# Fitting a nanobody to the surface of HslJ

How can a binder cover greasy side chains while also satisfying the charges and backbone groups around them? That is the problem at this site on heat shock protein HslJ from Spirosoma, where strands and loops present a phenylalanine and a methionine among lysines and arginines. Every structure and outcome here comes from computation, not measurement.

Target sequence: MNFQSIGSLFVSLSLLVMACSSSKPATDTLSLTETRWVLVDVQGQPVKSSGTDRDASIQFTDADHKVTGSTGCNRMFGTYELPDAGKIKFVGIGSTKMACPDMSTESAFVKALEQTNAYSISGNELQLKNDQTLVARLQAQASN

Starting nanobody: EVQLVESGGGLVQAGGSLRLSCVASGITISSDLMAWYRQPPGNERDWVATIFGDLTFYADSVKGRFTVSRDNAKNTLYLQMNSLEPEDTATYYCWDDKHEIWGQGTLVTVSS

Here is the predicted structure of the unmutated complex.
């Protein structure tokens, strides 16, 4: 064990430790706009995940306020507005209308988006609300 | 007699470009929600891009490389594909949502 060589490395390593300690504190969980949000509950009904891009989900783009996603086997598109802190409004939502074996989750998700006027993020969970009423819960997709 | 016909597919080297066309007949597509999908060999059909009014939307895997557009005078939807990668190999389909129809597809093969 060569502590003599490590003496110089300890100075360098101390600088690296200070740089690491300047890392962002863990007070925030996830940004609304950097995350694929996968639907796990809509209108009080649990939603099963297949683990694929066909899972009901949404993604928000900050630069142009576009929203895209899946309603199930269909795709959803539109824009969103953030009128105040914790408030959100989905605008001009369109979706494909392909025939799918199970449309119940897709219909409930679209309806929940239309009803939504508020949101909150806690940990890896996004909650969409109509005033105080929870209309959907979504979870951040694990990083690929 | 209503149909969508894709064309412009073929074999291209990685890094190359192709432009796909989807010509509509028997319908007018000028404001429809229209989309490109692709089906890689042995896989399900995946969403690629959508045009919806004047808005365009892209899957993350193609954003910055692909551009969807529409020429109303020619009743045609386009997909400009740049910087092609082997993973872009698929049969490409256009979809018109108002009329609920697919085209027959055009094969794109990207060789490394």
């Amino acid at each position: 064990m060569n502590f003599q060589s490590i003496g110089s490395l300890f100075v360098s390593l101390s600088l690296l430790v200070m740089a690491c300690s300047s890392s962002k504190p863990a007070t925030d969980t996830l940004s609304l706009t950097e995350t694929r949000w996968v639907l796990v509950d809509v209108q009080g009904q649990p939603v099963k995940s297949s683990g694929t891009d066909r899972d009901a989900s949404i993604q928000f783009t900050d630069a142009d306020h576009k929203v895209t996603g899946s309603t199930g086997c269909n795709r959803m598109f539109g824009t969103y507005e953030l009128p105040d802190a914790g408030k959100i409004k989905f605008v001009g939502i369109g979706s494909t209308k392909m025939a799918c074996p199970d449309m119940s989750t897709e219909s409930a998700f679209v309806k929940a988006l239309e009803q939504t006027n508020a949101y909150s993020i806690s940990g890896n969970e996004l909650q969409l609300k109509n005033d105080q009423t929870l209309v959907a819960r979504l979870q951040a997709q694990a990083s690929n | 007699e209503v149909q969508l016909v894709e064309s412009g597919g073929g074999l291209v080297q990685a890094g190359g470009s192709l432009r796909l066309s989807c010509v509509a007949s028997g319908i007018t597509i000028s404001s429809d929600l229209m989309a490109w999908y692709r089906q890689p060999p042995g896989n399900e059909r995946d969403w690629v891009a959508t045009i919806f009014g004047d808005l365009t939307f892209y899957a993350d895997s193609v954003k910055g490389r692909f551009t969807v557009s529409r020429d109303n005078a020619k009743n045609t939807l386009y997909l400009q594909m740049n910087s092609l990668e082997p993973e872009d190999t698929a049969t490409y389909y256009c979809w018109d949502d108002k009329h609920e129809i697919w085209g027959q597809g055009t094969l794109v093969t990207v060789s490394s």

Numbering runs sequentially along each chain, not by an antibody scheme. In the starting model, binder Leu33, Trp47, Thr50 and Phe57 surround target Phe77, while binder Tyr37, Trp95 and Trp102 meet target Met98. Each variant is built on and compared with the incumbent, the best design so far.

## 1. L33Y+T50W

What happens when L33Y+T50W puts aromatic rings into CDR1 and CDR2?

Result: Predicted affinity falls sharply. Binder Leu33 and Thr50 both rest against target Phe77, and the variant has no reliable pose. The larger side chains may crowd that ring.

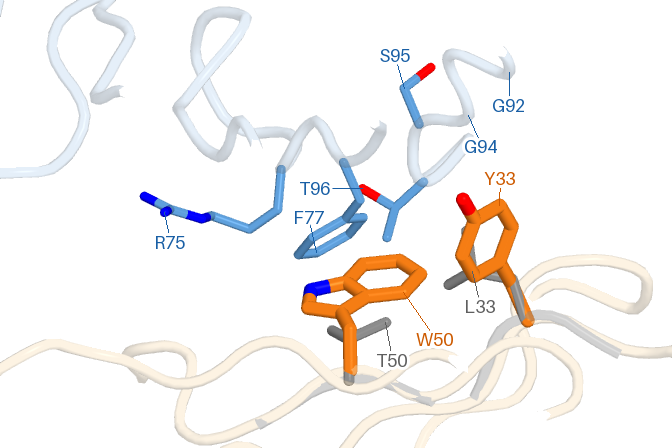
L33Y+T50W overlaid on the incumbent's pose, with old side chains gray, new ones orange and target residues, including Phe77, blue. Here and below, any dashes link polar atoms that lie close in one sampled model; only those that persist from model to model count as bonds in the text.

## 2. L33E+D97R

How do the new charges of L33E+D97R fare?

Result: The modelled interaction gets much weaker. Binder Leu33 offers target Phe77 a nonpolar surface, and Asp97 in CDR3 forms a salt bridge with target Lys97. The new contacts are uncertain, but an acid beside a ring and arginine beside lysine are both plausible mismatches.

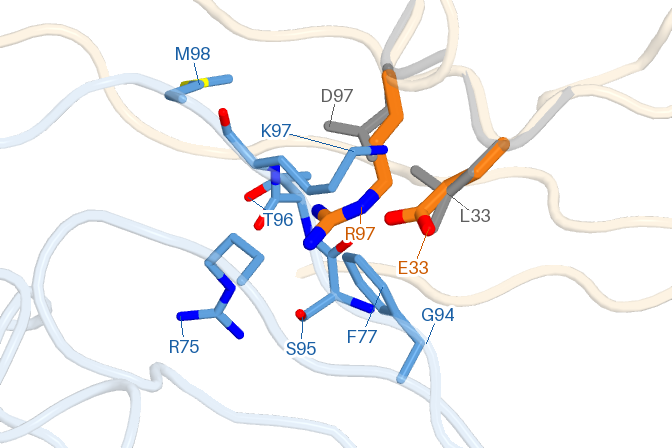
L33E+D97R overlaid on the incumbent's pose, with target Phe77 and Lys97.

## 3. L33F+F57L

What if L33F+F57L swaps two hydrophobic side chains?

Result: The swap is far inferior by the score. Binder Phe57 in CDR2 lies across target Lys66, Thr68, Phe77 and Gly78, whereas the variant cannot be placed with confidence. Composition is unchanged, so shape probably matters here.

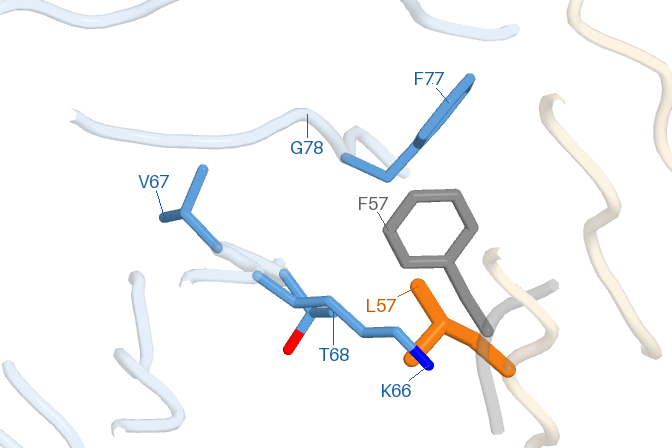
F57L with target Lys66, Thr68, Phe77 and Gly78.

## 4. D97N+E100R

What follows when D97N+E100R replaces two acids in CDR3?

Result: Predicted affinity rises, and this variant becomes the incumbent. Binder Asn97 gives up the salt bridge to target Lys97, keeps the hydrogen bond to its backbone and adds another to the backbone of target Ser95. Binder Arg100 also bonds to the Lys97 backbone, where Glu100 only grazed the residue.

Unlike carboxylates, both new side chains can donate hydrogen bonds, which may suit this loop. Their separate contributions are unknown.

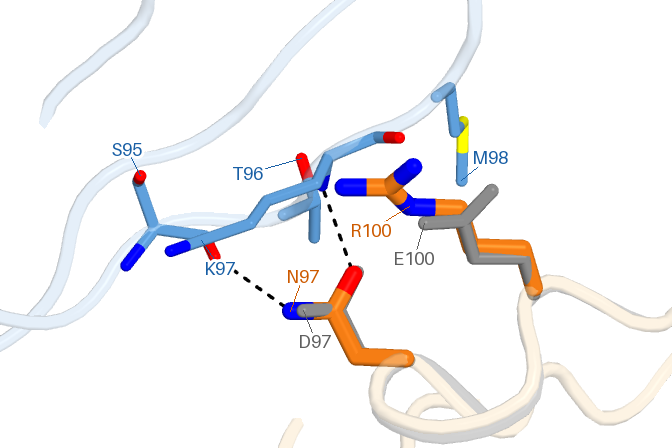
D97N+E100R with target Ser95, Thr96 and Lys97.

## 5. T50E+F57Y

How does a more polar CDR2 perform with T50E+F57Y?

Result: The pair is predicted to weaken binding greatly. Binder Thr50 and Phe57 both touch target Phe77, and no dependable arrangement emerges for their replacements. Burying a carboxylate or an extra hydroxyl there could be costly.

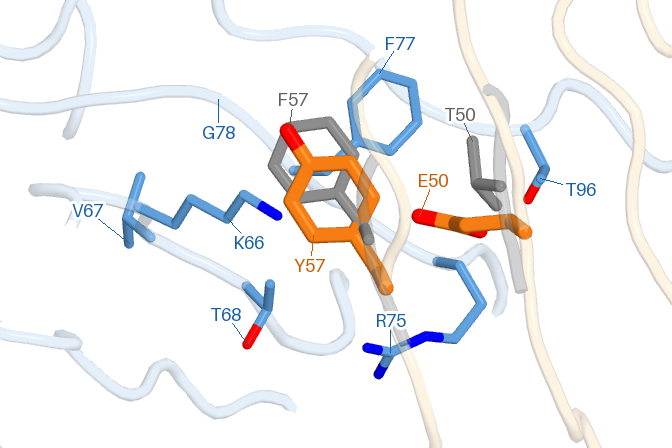
T50E+F57Y with target Lys66, Arg75 and Phe77.

## 6. L55N+R100P

What does L55N+R100P, spanning CDR2 and CDR3, do?

Result: Predicted affinity is about level, so the incumbent stays. Binder Asn55 settles against target Lys66, which Leu55 only brushed, while Pro100 loses the hydrogen bond to target Lys97. Either the changes offset each other or neither matters much.

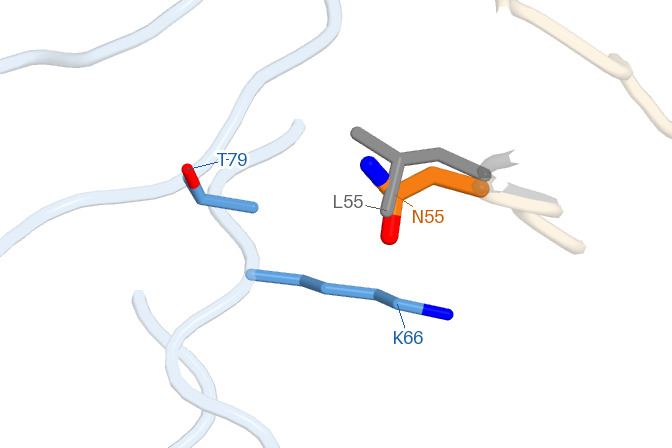
L55N with target Lys66 and Thr79.

## 7. T50N+N97W

What comes of the amide and indole introduced by T50N+N97W?

Result: The modelled interaction gets far weaker. With no trustworthy pose, only the old contacts offer clues. Tryptophan may not fit where binder Asn97 bonds to the target backbone, and Asn50 lacks threonine's methyl group beside target Phe77.

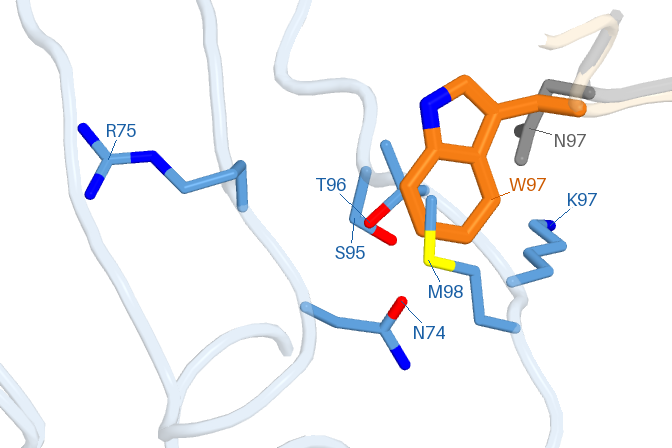
N97W overlaid on the incumbent's pose, with target Ser95, Thr96 and Lys97.

## 8. L55N+N97S

How do the small polar side chains of L55N+N97S compare?

Result: Predicted affinity falls steeply, and the pose is unresolved. Serine may be too short to bridge the backbones of target Ser95 and Lys97 as binder Asn97 does. L55N is tolerated in variant 6, which points toward N97S without isolating it.

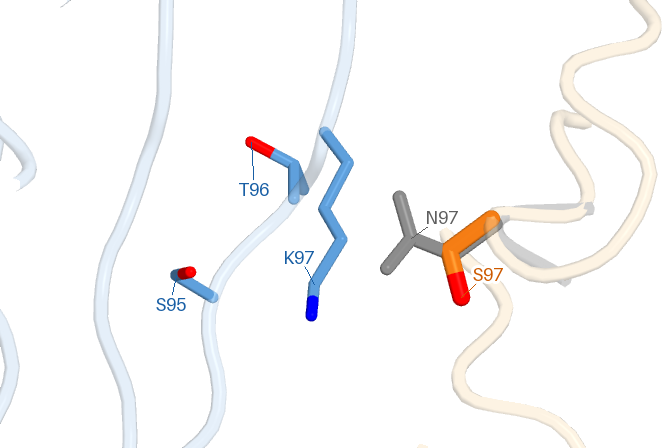
N97S overlaid on the incumbent's pose, with target Ser95, Thr96 and Lys97.

## 9. L33F+F57L

What does L33F+F57L do now that the binder carries Asn97 and Arg100?

Result: It is again far inferior by the score. Binder Leu33 now touches target Ser95 as well as Phe77, Phe57 has its original contacts, and exchanging them leaves no credible pose. The revised CDR3 apparently cannot compensate.

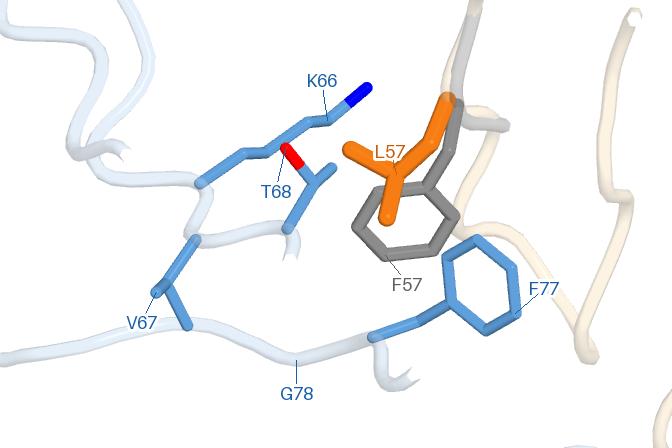
F57L overlaid on the incumbent's pose, with target Lys66 and Phe77.

## 10. L33E+F57A

What if L33E+F57A adds a charge and trims a ring?

Result: These substitutions are predicted to weaken binding severely. Although the new contacts cannot be assigned, replacing binder Leu33 and Phe57 probably strips much of the nonpolar cover from target Phe77.

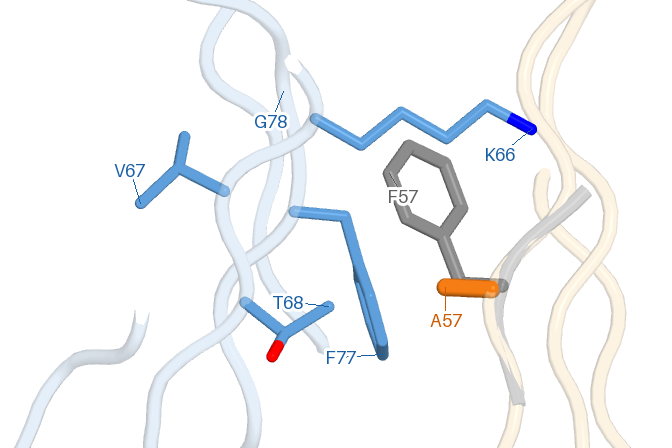
F57A overlaid on the incumbent's pose, with target Thr68 and Phe77.

## 11. F52I+R100E

How does F52I+R100E fare, reshaping CDR2 and restoring a CDR3 acid?

Result: The modelled interaction is essentially unchanged, and neither substitution is kept. Binder Ile52 contacts target Phe77, whereas Phe52 lay against Gly94. Binder Glu100 touches target Lys97 without arginine's hydrogen bond, so a gain and a loss may cancel.

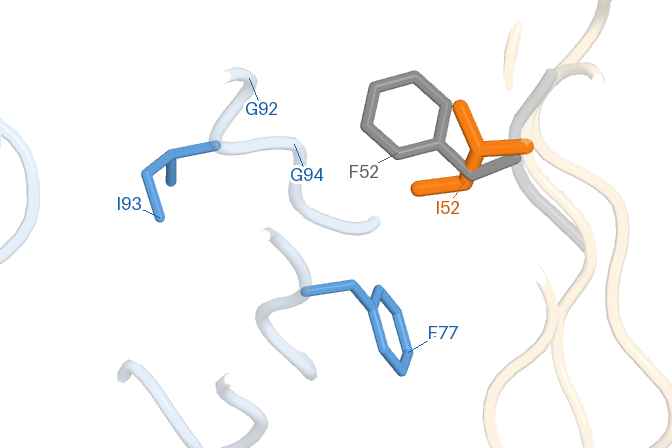
F52I with target Phe77 and Gly94.

## 12. L33F+F52K

What happens with L33F+F52K, a ring in CDR1 and a lysine in CDR2?

Result: Predicted affinity falls. Binder Phe33 still meets target Phe77 and trades Ser95 for Gly94, but Lys52 finds no lasting partner. Losing the packing of binder Phe52 may contribute, as may the extra bulk at 33.

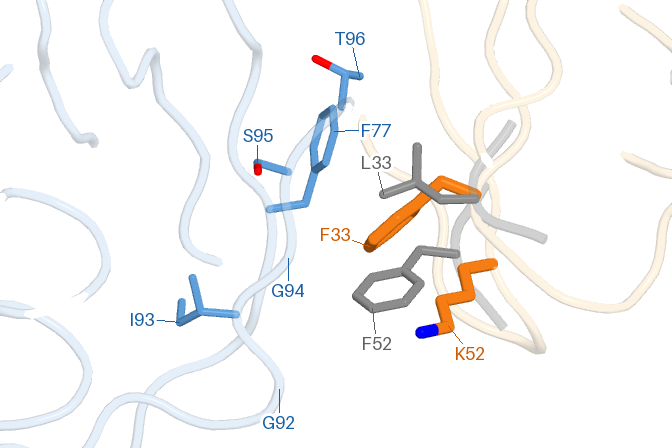
L33F+F52K with target Phe77, Gly94 and Ser95.

## 13. F52I+T56D

What does F52I+T56D do within CDR2?

Result: It is predicted to strengthen binding and becomes the incumbent. Binder Ile52 again shifts contact from target Gly94 to Phe77. Binder Asp56 keeps threonine's backbone hydrogen bond to target Lys66 and adds a salt bridge with it. Given the level outcome of variant 11, that charge pair is a plausible explanation, though T56D is not tested alone.

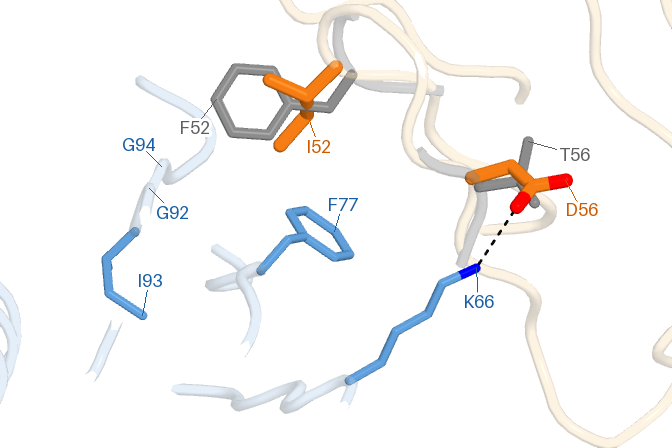
F52I+T56D with target Lys66, Phe77 and Gly94.

## 14. D56Y+N97E

What if D56Y+N97E moves a negative charge from CDR2 to CDR3?

Result: The modelled interaction gets weaker. Binder Tyr56 keeps the backbone bond to target Lys66 but loses the salt bridge. Binder Glu97 pairs with target Lys97 but forfeits both of asparagine's bonds to the backbone. New contacts from binder Leu33 and Trp95 to target Thr96 apparently do not repay these losses.

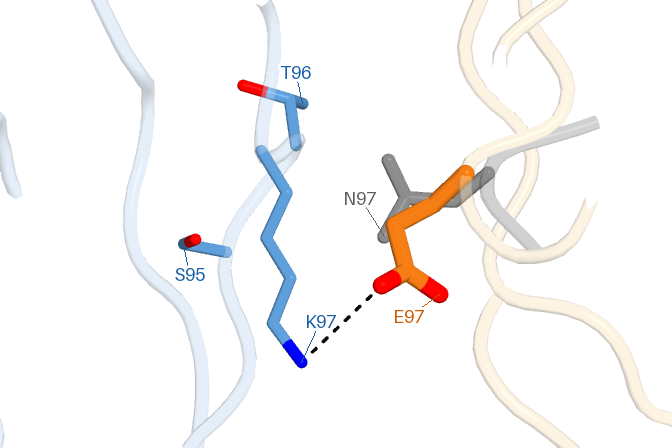
N97E with target Ser95, Thr96 and Lys97.

## 15. F57Q+N97M

How do the flexible side chains of F57Q+N97M perform?

Result: Predicted affinity falls a long way, and the binder's placement is uncertain. Glutamine probably cannot replace the flat face of binder Phe57 against target Phe77, and methionine lacks the amide with which Asn97 bonds to the target loop.

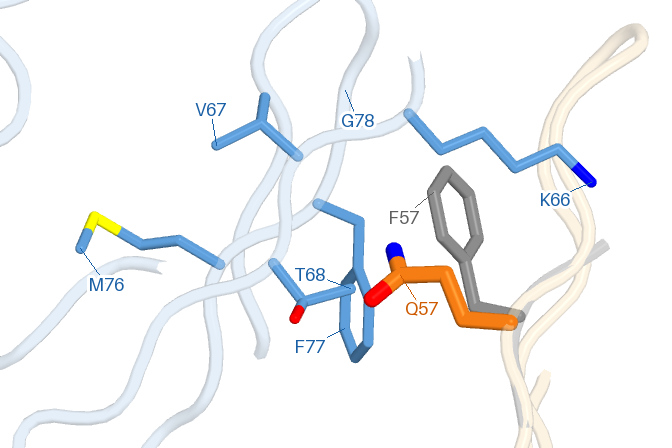
F57Q overlaid on the incumbent's pose, with target Lys66, Phe77 and Gly78.

## 16. I52Y+K98E

What follows from I52Y+K98E, a phenol in CDR2 and a charge reversal in CDR3?

Result: The variant is superior by the score and becomes the incumbent. Binder Tyr52 keeps isoleucine's contact with target Phe77, adds packing against Gly94, and hydrogen-bonds to the backbones of Gly92 and Gly94. A ring with a polar tip seems well matched to this spot. Neither Lys98 nor Glu98 of the binder makes a persistent contact, so contacts cannot explain any contribution from K98E.

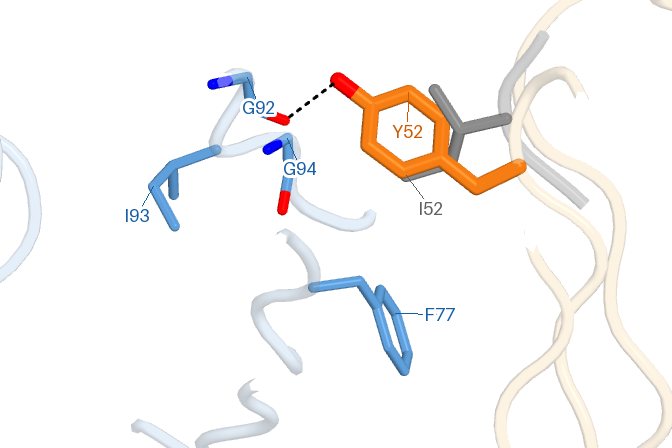
I52Y with target Phe77, Gly92 and Gly94.

## What the target wants

Variant 16 is the best design overall. It carries F52Y+T56D+D97N+K98E+E100R relative to the start, with a confidently modelled interface and far higher predicted affinity.

Final sequence: EVQLVESGGGLVQAGGSLRLSCVASGITISSDLMAWYRQPPGNERDWVATIYGDLDFYADSVKGRFTVSRDNAKNTLYLQMNSLEPEDTATYYCWDNEHRIWGQGTLVTVSS

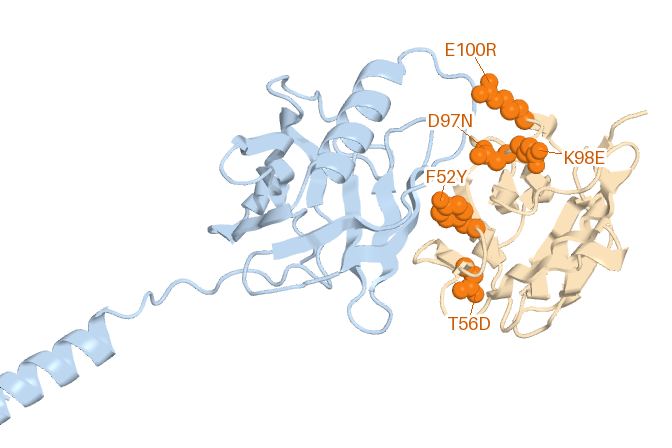
The whole final complex, with the target pale blue, the binder pale orange and side chains that differ from the start as orange spheres.

The predictions favor keeping binder Leu33, Thr50 and Phe57 around target Phe77. Every variant that alters one of them is inferior by the score, although each carries two substitutions. Binder Trp47 on that same ring, Tyr37, Trp95 and Trp102 on target Met98, and Glu44 and Asp46 paired with target Arg54 also carry the final interface, but are never varied.

Around this core, the predictions favor tyrosine at binder position 52 for packing and hydrogen bonding, aspartate at 56 facing target Lys66, and asparagine at 97 to engage the loop backbone. Binder positions 55 and 100 appear more tolerant. The models argue against extra bulk or charge at 33 and 50, against replacing the phenylalanine at 57, and against giving up the amide at 97, even for a salt bridge.